# Shaping an antibody against an ATP cone domain

The target comes from an ATP cone domain-containing protein of an unclassified Sphingobacterium. Its site spans the N-terminal strands, neighbouring helices and a loop. The binder is an antibody Fv, with heavy (HC) and light (LC) chains each numbered sequentially.

Target sequence: MLVKKYSGELVPFNSDSLRHSLTRSGANNEQVEKVYTQIKEKLFDGISTRELYQLAFEALKSQRNSFAARYSLKKHFVN

Starting binder: VH: QVQLVESGGGVVQPGRSLRLSCAASGFTFSSYSMHWVRQTTGKGLEWVAIIMANEGSTYYADSVKGRLTISRDNSKNTLYLQMNSLRVEDTALYYCARGAAGRVGSSMIFDIWGQGTMVTVSS VL: DIQMTQSPSTLSASVGDRVTITCRASQSIFNDLAWYQQKPGKAPNLLIYKASKLQSGVPSRFSGSGSGTEFTLTISSLQPDDFATYYCQQYESVVTFGQGTRVEIK

In silico complex, binder last:
């Protein structure tokens, strides 16, 4: 996997850098790996750093929506 | 009918230059990233360089950076490798390879290969 | 660089045998692993990508498994056409090949 810098230069993909960035955004280890898996399904060679960050943001957002749905279901069972 | 045919290999002395060509047929050449991959009996398969489809961005293995240059001419369906300042360790069978495209693969896996052209660098 | 190590280096087998070849990565490569078959005097042929996906036209006796750092190629019932050298390749970061596993007739 090769990533395109804003300069137009191709550089090797660094999976540890991506995981690190996700951790700094507040994701725990379990969430990091789930988000990483979702990103990997959409990666392509020559993807820009901007596009990569957009995929990461959408994948993090998707995890939060799934979590919110579980809270709603549990509330119904209590009543 | 999809085919890659390499040419331009030969025996050269260290420090000399050589230009390899790869003629492509049976597919839309301009739509695919293209690679050079080399093979020796001692070190096996070694990836050398990519030239991307579209914009033609390039990337090189560290072992060849600054000495080898990948290029393409989409109007001639041809891939090139300009080899300068050749070293004995550049001796190998050089393959032209097509990067896979679409949803099923990465451009960094090779679904079509030529038969190779031999480069021997010796005194 | 991500190093790819195959085992065994050479394997002797008979037609009909189940053959398993192992590939180990020096760091996690997720599922970005491909397998190639190469016969003497011929170019490599892509067999498997994404660790387990069969390339079009590849016989179903070939299968791949694994993720992270350990991967296997399995031939369920070895055929005469399968005597060849097999290479694994990672593509998570650039490209690195394993050293190859030669499958010989016993």
């Amino acid at each position: 996997m090769l990533v395109k810098k804003y300069s137009g230069e191709l550089v090797p993909f660094n999976s540890d850098s991506l995981r690190h960035s996700l951790t700094r955004s507040g994701a725990n280890n379990e969430q990091v790996e789930k988000v990483y898996t979702q990103i990997k399904e959409k990666l392509f060679d020559g993807i820009s750093t901007r596009e990569l960050y957009q995929l990461a943001f959408e994948a993090l957002k998707s995890q939060r929506n799934s979590f919110a749905a579980r809270y709603s279901l549990k509330k119904h069972f209590v009543n | 009918q999809v085919q890659l045919v390499e040419s331009g290999g030969g025996v050269v002395q260290p420090g000399r230059s050589l230009r390899l060509s790869c003629a492509a047929s049976g597919f839309t050449f301009s739509s695919y990233s293209m690679h050079w991959v080399r093979q020796t009996t001692g070190k096996g398969l070694e990836w050398v360089a990519i030239i991307m489809a579209n914009e033609g961005s390039t990337y090189y293995a560290d072992s060849v950076k600054g000495r080898l240059t990948i290029s393409r001419d989409n109007s001639k369906n041809t891939l090139y490798l300009q080899m300068n300042s050749l070293r004995v360790e550049d001796t190998a069978l050089y393959y032209c390879a097509r990067g896979a495209a679409g949803r099923v693969g990465s451009s960094m896996i090779f679904d079509i290969w030529g038969q190779g052209t031999m480069v021997t660098v010796s005194s | 660089d991500i190093q790819m190590t195959q085992s065994p280096s050479t394997l002797s087998a008979s037609v009909g045998d189940r053959v398993t070849i192992t590939c180990r990565a020096s760091q996690s490569i997720f599922n970005d692993l491909a397998w190639y078959q190469q016969k003497p005097g011929k170019a490599p042929n892509l067999l498997i990508y994404k660790a387990s996906k069969l390339q079009s036209g590849v016989p179903s006796r070939f299968s791949g498994s694994g993720s992270g750092t350990e991967f296997t190629l399995t031939i369920s019932s070895l055929q005469p056409d399968d005597f060849a050298t097999y290479y694994c390749q990672q593509y998570e970061s650039v490209v690195t090949f394993g050293q190859g596993t030669r499958v010989e007739i016993k």

The target's strands offer nonpolar L2, L10 and P12, a helix presents Y36 and positive K40, and the loop carries negative D45.

All structures and outcomes here are inferred from computational predictions, not measured. Each mutant is compared with the parent, the best design so far.

## The strands and the helix face

Q: HC Y59 rests on target L2, L10 and P12, HC S107 hydrogen-bonds to target D45, and LC D32 forms a salt bridge with target K40. What happens to binding if we go with HC Y59M/S107K and LC D32W?

A: Predicted binding gets much weaker. HC M59 still covers the strands and LC W32 reaches target F13 and L43, but the salt bridge and serine's side-chain bond disappear. Nonpolar contact may be a poor substitute for them.

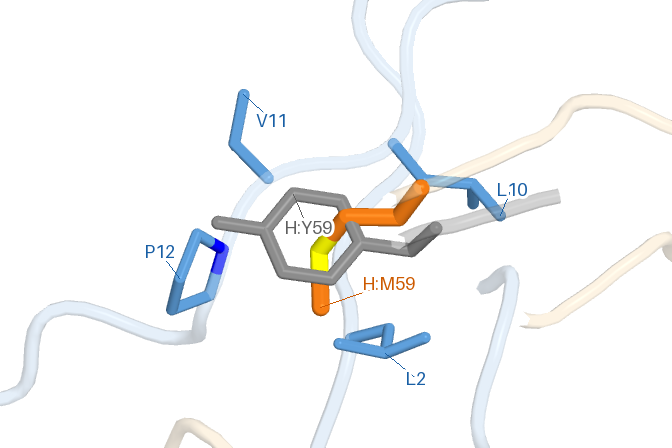
HC Y59M beside target L2, L10 and P12, with the old side chain gray, the new orange and target residues blue. Dashes in these pictures mark polar contacts in a single prediction; the discussion ignores those that don't recur across predictions.

Q: HC S57 touches target L10 beside HC Y59, while LC E92 contacts target M1, F13 and Y36. Suppose we introduce HC S57N/Y59I and LC E92Q. What would binding do?

A: It is predicted to weaken sharply. No reliable pose emerges, so contacts cannot tell us why.

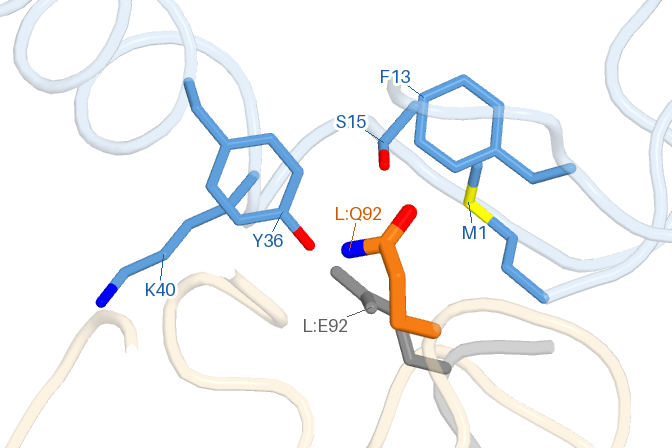
LC E92Q with target M1, F13 and Y36.

Q: LC F30 lies against target Y36, T37 and K40, LC Y91's backbone bonds to target M1, and LC V94 meets target P12. After LC F30Y/Y91H/V94I, does the antibody bind more or less avidly?

A: Less avidly, the model suggests. LC H91 and I94 keep their contacts, but LC Y30 retains only target K40, so poorer helix packing may contribute.

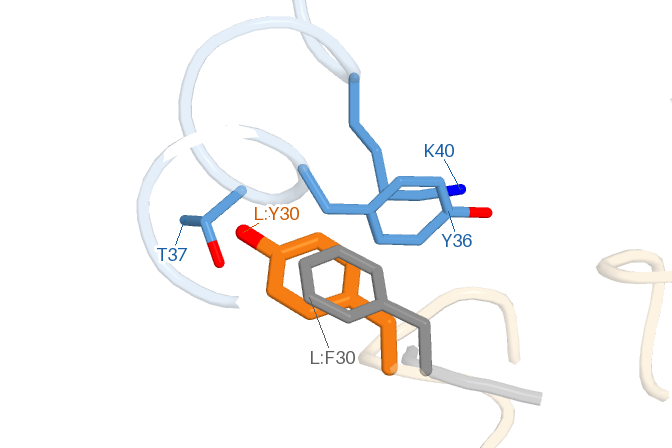
LC F30Y with target Y36, T37 and K40.

Q: LC F30 and D32 both engage target K40, and LC S93 bonds to target F13's backbone. What if we go with LC F30Y/D32E/S93G?

A: Computed binding falls steeply, although charge is conserved. The pose is too uncertain to show a cause.

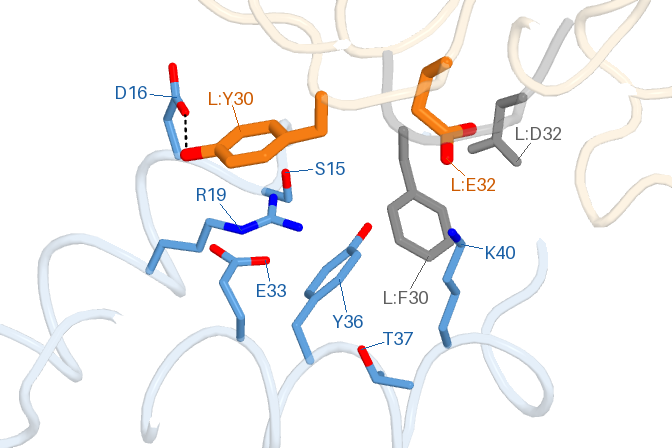
LC F30Y/D32E near target Y36, T37 and K40.

Q: Take HC S57 on target L10, LC F30 on the helix and LC Y91 at target M1. What would HC S57D and LC F30Q/Y91W do?

A: Binding is expected to weaken greatly. HC D57 gains a salt bridge to target K4, but LC Q30 touches only target Y36, and LC E92 releases target M1 and F13. These losses seem to outweigh the new charge pair.

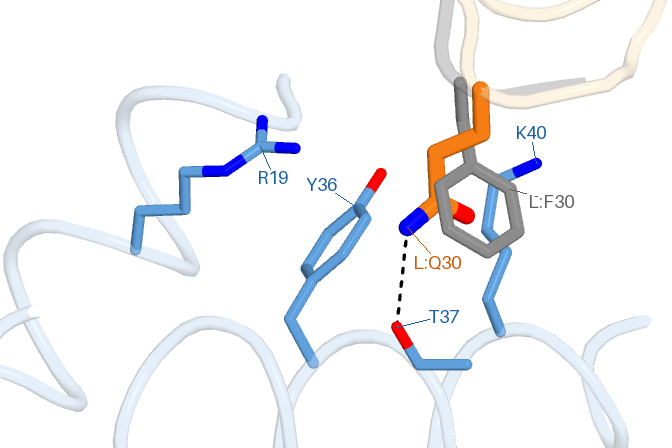
LC F30Q with target Y36, T37 and K40.

Q: HC S107 bonds to target D45, HC M108 touches target L2 and D45, and LC D32 pairs with target K40. Is binding more or less avid after HC S107R/M108H and LC D32Y?

A: Far less avid, by prediction, with no dependable pose. Removing an acid beside target K40 while adding positive charge is one possible reason.

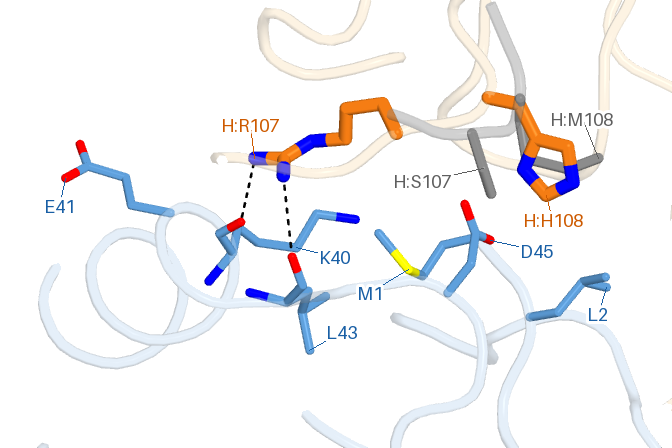
HC S107R/M108H near target L2, K40 and D45.

Q: Consider HC Y59 on the strands, with LC F30 and D32 on the helix. What happens with HC Y59L and LC F30L/D32W?

A: Modelled binding gets weaker. HC L59 keeps tyrosine's partners, but LC L30 loses target T37, and LC W32 trades the salt bridge for target M1 and L43. HC S106 also loses its bond to target D45, so missing polar contacts may again matter.

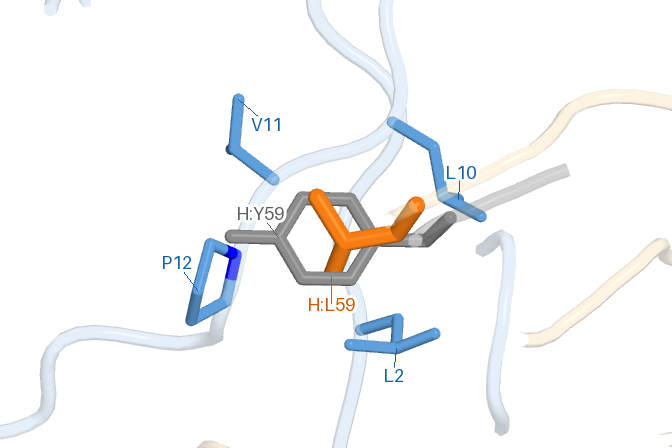
HC Y59L with target L2, L10 and P12.

Q: HC I50 only grazes target L2, LC F30 covers the helix, and LC S93 bonds to target F13. Suppose we introduce HC I50L and LC F30L/S93D. What follows?

A: Predicted binding drops a long way. The model cannot place the antibody with certainty, leaving the cause open.

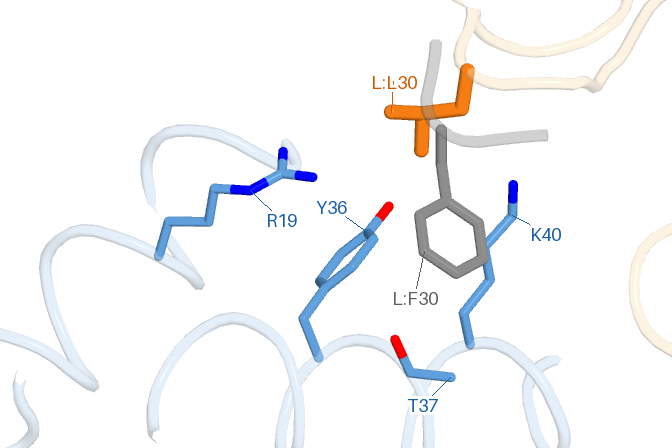
LC F30L with target Y36, T37 and K40.

Q: HC I50 and Y59 face the strands, and LC Y91 holds target M1. After HC I50V/Y59H and LC Y91M, is binding tighter or looser?

A: Looser, in the model. HC H59 keeps its packing and adds a bond to target L10's backbone, while a backbone bond to target M1 passes from LC E92 to LC S93. These contacts do not explain the decline.

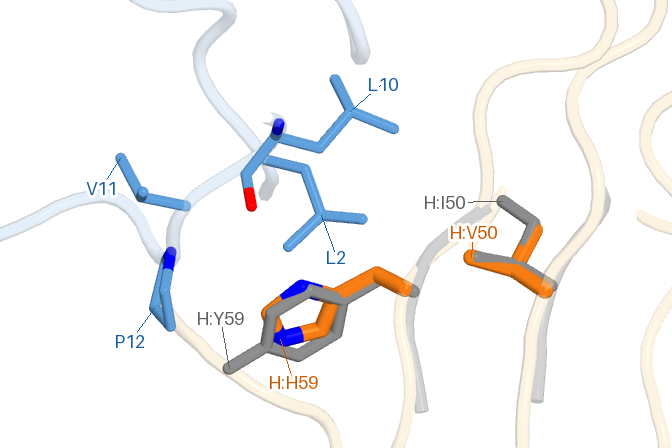
HC I50V/Y59H with target L2, L10 and P12.

Q: HC S57 and Y59 share target L10, and LC F30 leans on the helix. What if we go with HC S57Y/Y59H and LC F30W?

A: Computed binding gets much weaker. The larger rings at HC 57 and LC 30 might crowd the site, but there is no trustworthy pose to check.

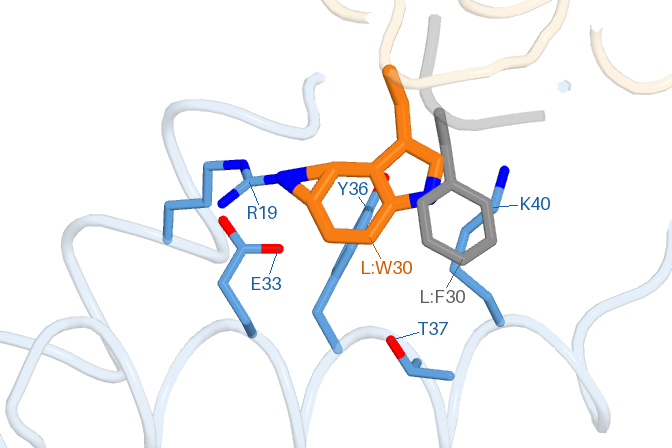
LC F30W with target Y36, T37 and K40.

## The target's D45 loop and N-terminus

Q: HC S57 touches target L10, HC S107 bonds to target D45, and LC S93 bonds to target F13. What would HC S57T/S107F and LC S93G do?

A: Binding is predicted to weaken severely. The pose is unresolved, though losing the hydrogen-bonding hydroxyls at HC 107 and LC 93 could contribute.

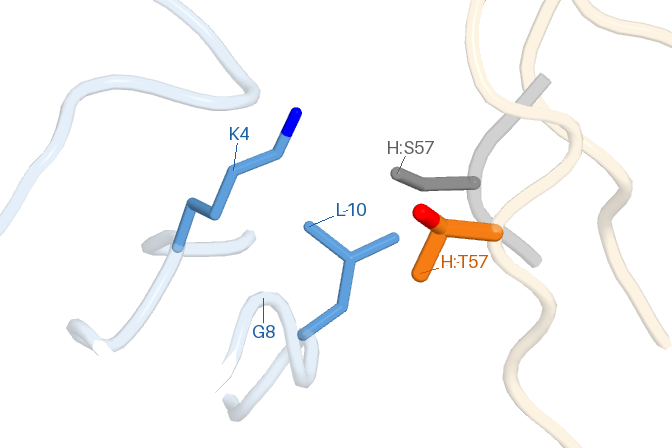
HC S57T with target K4, G8 and L10.

Q: HC S57 sits on target L10, HC S106 bonds to target D45, and LC E92 contacts target M1, F13 and Y36. After HC S57L/S106R and LC E92D, is binding more or less avid?

A: More avid, the model suggests, and this mutant becomes the parent. HC L57 lies against target K4 and L10. HC R106 touches target M1 and forms a salt bridge with target D45, despite approaching the target's positive K40. The shorter LC D92 gives up its bonds to target M1 and Y36, but bonds to target S15 and pairs with target K40. Better charge pairing and packing probably help, though no swap is isolated.

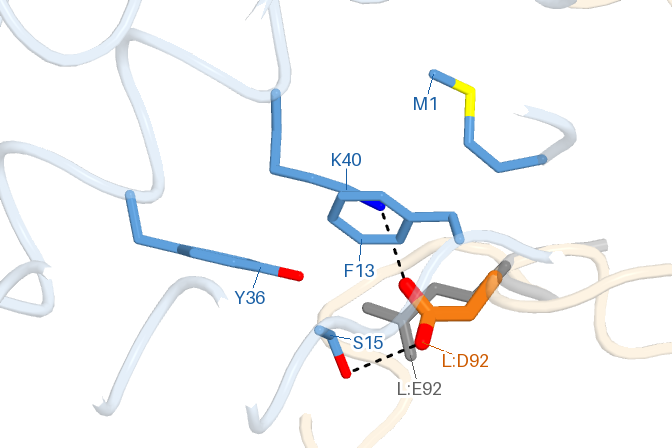
LC E92D with target F13, S15, Y36 and K40.

Q: In this parent, HC E55 pairs with target K4, HC S107's backbone bonds to target D45, and HC M108 touches target L2. What happens if we go with HC E55G/S107Q/M108S?

A: Predicted binding improves, and these swaps join the parent. HC G55 makes no lasting contact, but HC Q107 bonds to target L43's backbone, and HC S108 holds target D45 through backbone and side chain. HC R106 now rests on target F44 and bonds to target D45 backbone to backbone, as LC S93 does to target M1. This network plausibly outweighs the lost charge pairing.

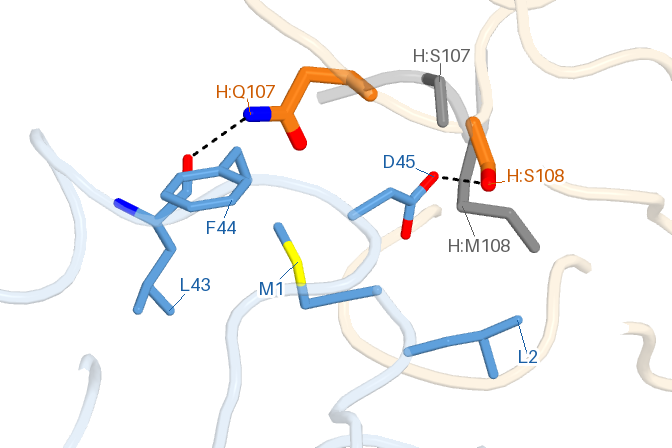
HC S107Q/M108S with target L43, F44 and D45.

Q: HC I50 now touches target L2, HC R106 lies along the loop, and LC D32 pairs with target K40. Suppose we introduce HC I50V/R106S and LC D32Y. How would binding respond?

A: It is expected to weaken greatly. The antibody shifts, HC V50 leaves target L2, and HC S106 bonds to target M1, L2 and D45. LC Y32 touches target K40 without pairing its charge. That loss and reduced strand packing are likely causes.

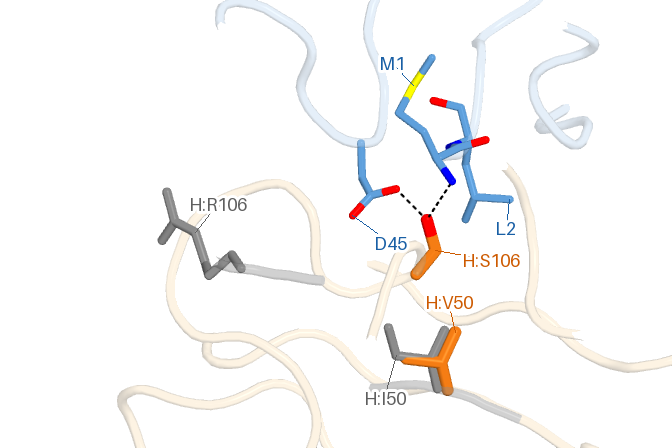
HC I50V/R106S near target M1, L2 and D45, with the parent laid onto the mutant's pose.

Q: HC I50 meets target L2, while HC Q107 and S108 bond to target L43 and D45. After HC I50W/Q107M/S108R, is binding tighter or looser?

A: Far looser, by prediction, and no convincing pose forms. Added bulk and disrupted loop bonds are both possible explanations.

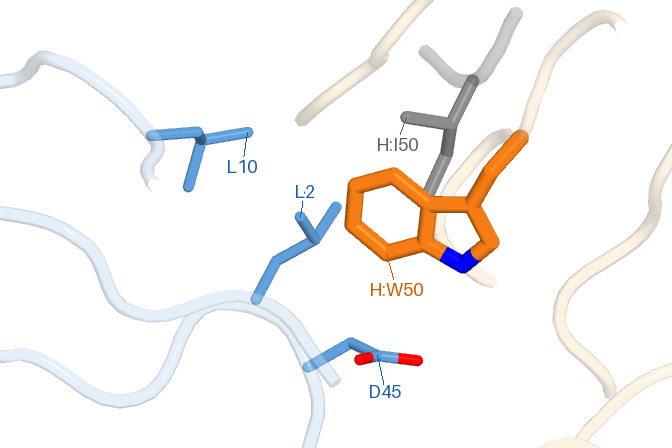
HC I50W with target L2, L10 and D45.

## Around target F13 and K40

Q: HC R106 and Q107 hold the loop, and LC D92 pairs with target K40. What happens with HC R106S/Q107L and LC D92F?

A: Modelled binding gets much weaker. LC F92 nestles against target F13, S15 and Y36, but the salt bridge goes, HC L107 merely brushes the loop, and LC S93 loses its bond to target F13. Packing again seems unable to replace polar contacts.

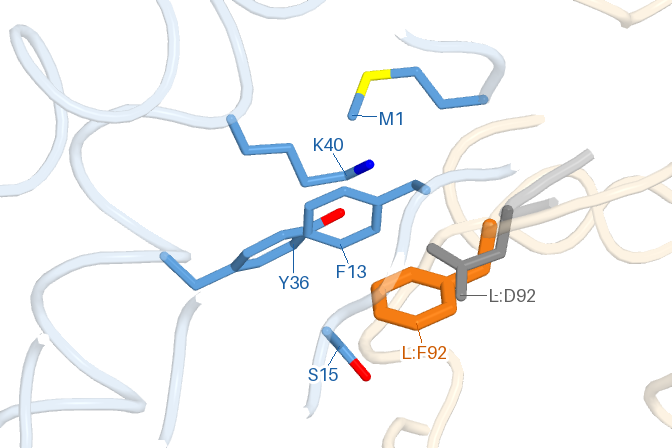
LC D92F with target F13, S15, Y36 and K40.

Q: LC F30 touches target T37 and K40, LC D92 pairs with that lysine, and LC S93 bonds to target M1 and F13. What would LC F30W/D92K/S93R do?

A: Predicted binding falls sharply. Repulsion from target K40 is plausible, but without a settled pose it remains a guess.

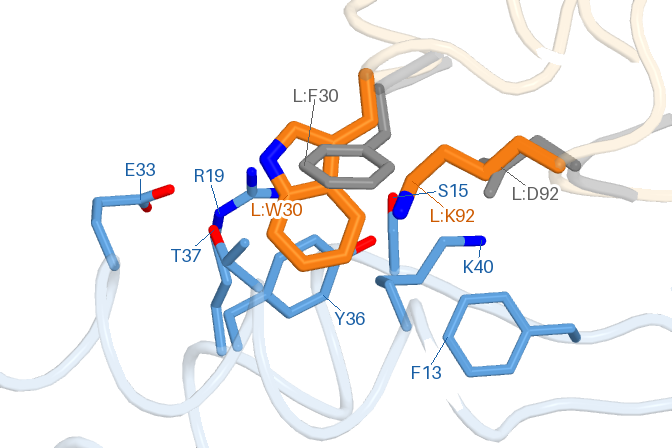
LC F30W/D92K near target F13, T37 and K40, with the mutant laid onto the parent's pose.

## The whole interface

The best design carries HC E55G/S57L/S106R/S107Q/M108S and LC E92D. Its interface is confidently modelled, and it is predicted to bind far better than the start.

Final binder: VH: QVQLVESGGGVVQPGRSLRLSCAASGFTFSSYSMHWVRQTTGKGLEWVAIIMANGGLTYYADSVKGRLTISRDNSKNTLYLQMNSLRVEDTALYYCARGAAGRVGRQSIFDIWGQGTMVTVSS VL: DIQMTQSPSTLSASVGDRVTITCRASQSIFNDLAWYQQKPGKAPNLLIYKASKLQSGVPSRFSGSGSGTEFTLTISSLQPDDFATYYCQQYDSVVTFGQGTRVEIK

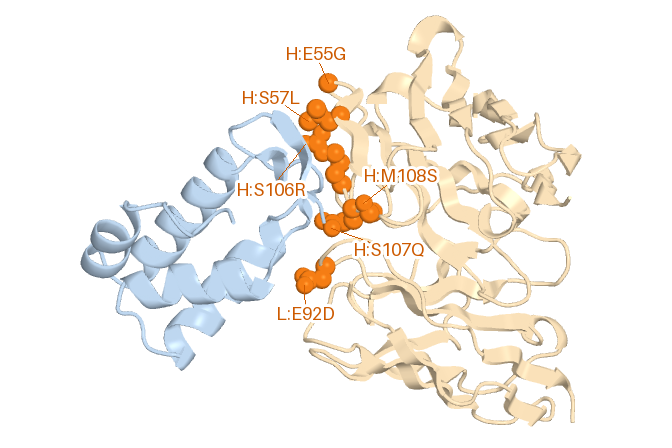
The final complex, with the target pale blue, the binder pale orange and changed side chains as orange spheres.

Because swaps always come in groups, preferences at single positions are inferences. On the target's strands, the predictions favor nonpolar or aromatic cover from HC I50, M52, L57 and Y59 and LC V94. Along the target's L43–D45 loop, they favor long HC R106 beside neutral hydrogen-bonding HC Q107 and small HC S108. At target K40, they favor the short acids LC D32 and D92 beside the ring of LC F30, while LC Y91 and S93 secure the target's backbone at M1 and F13.

The predictions disfavor aromatic or positive replacements for those acids, bulky residues at HC 50 or 108, and mutants that replace HC Y59, LC F30 or LC S93.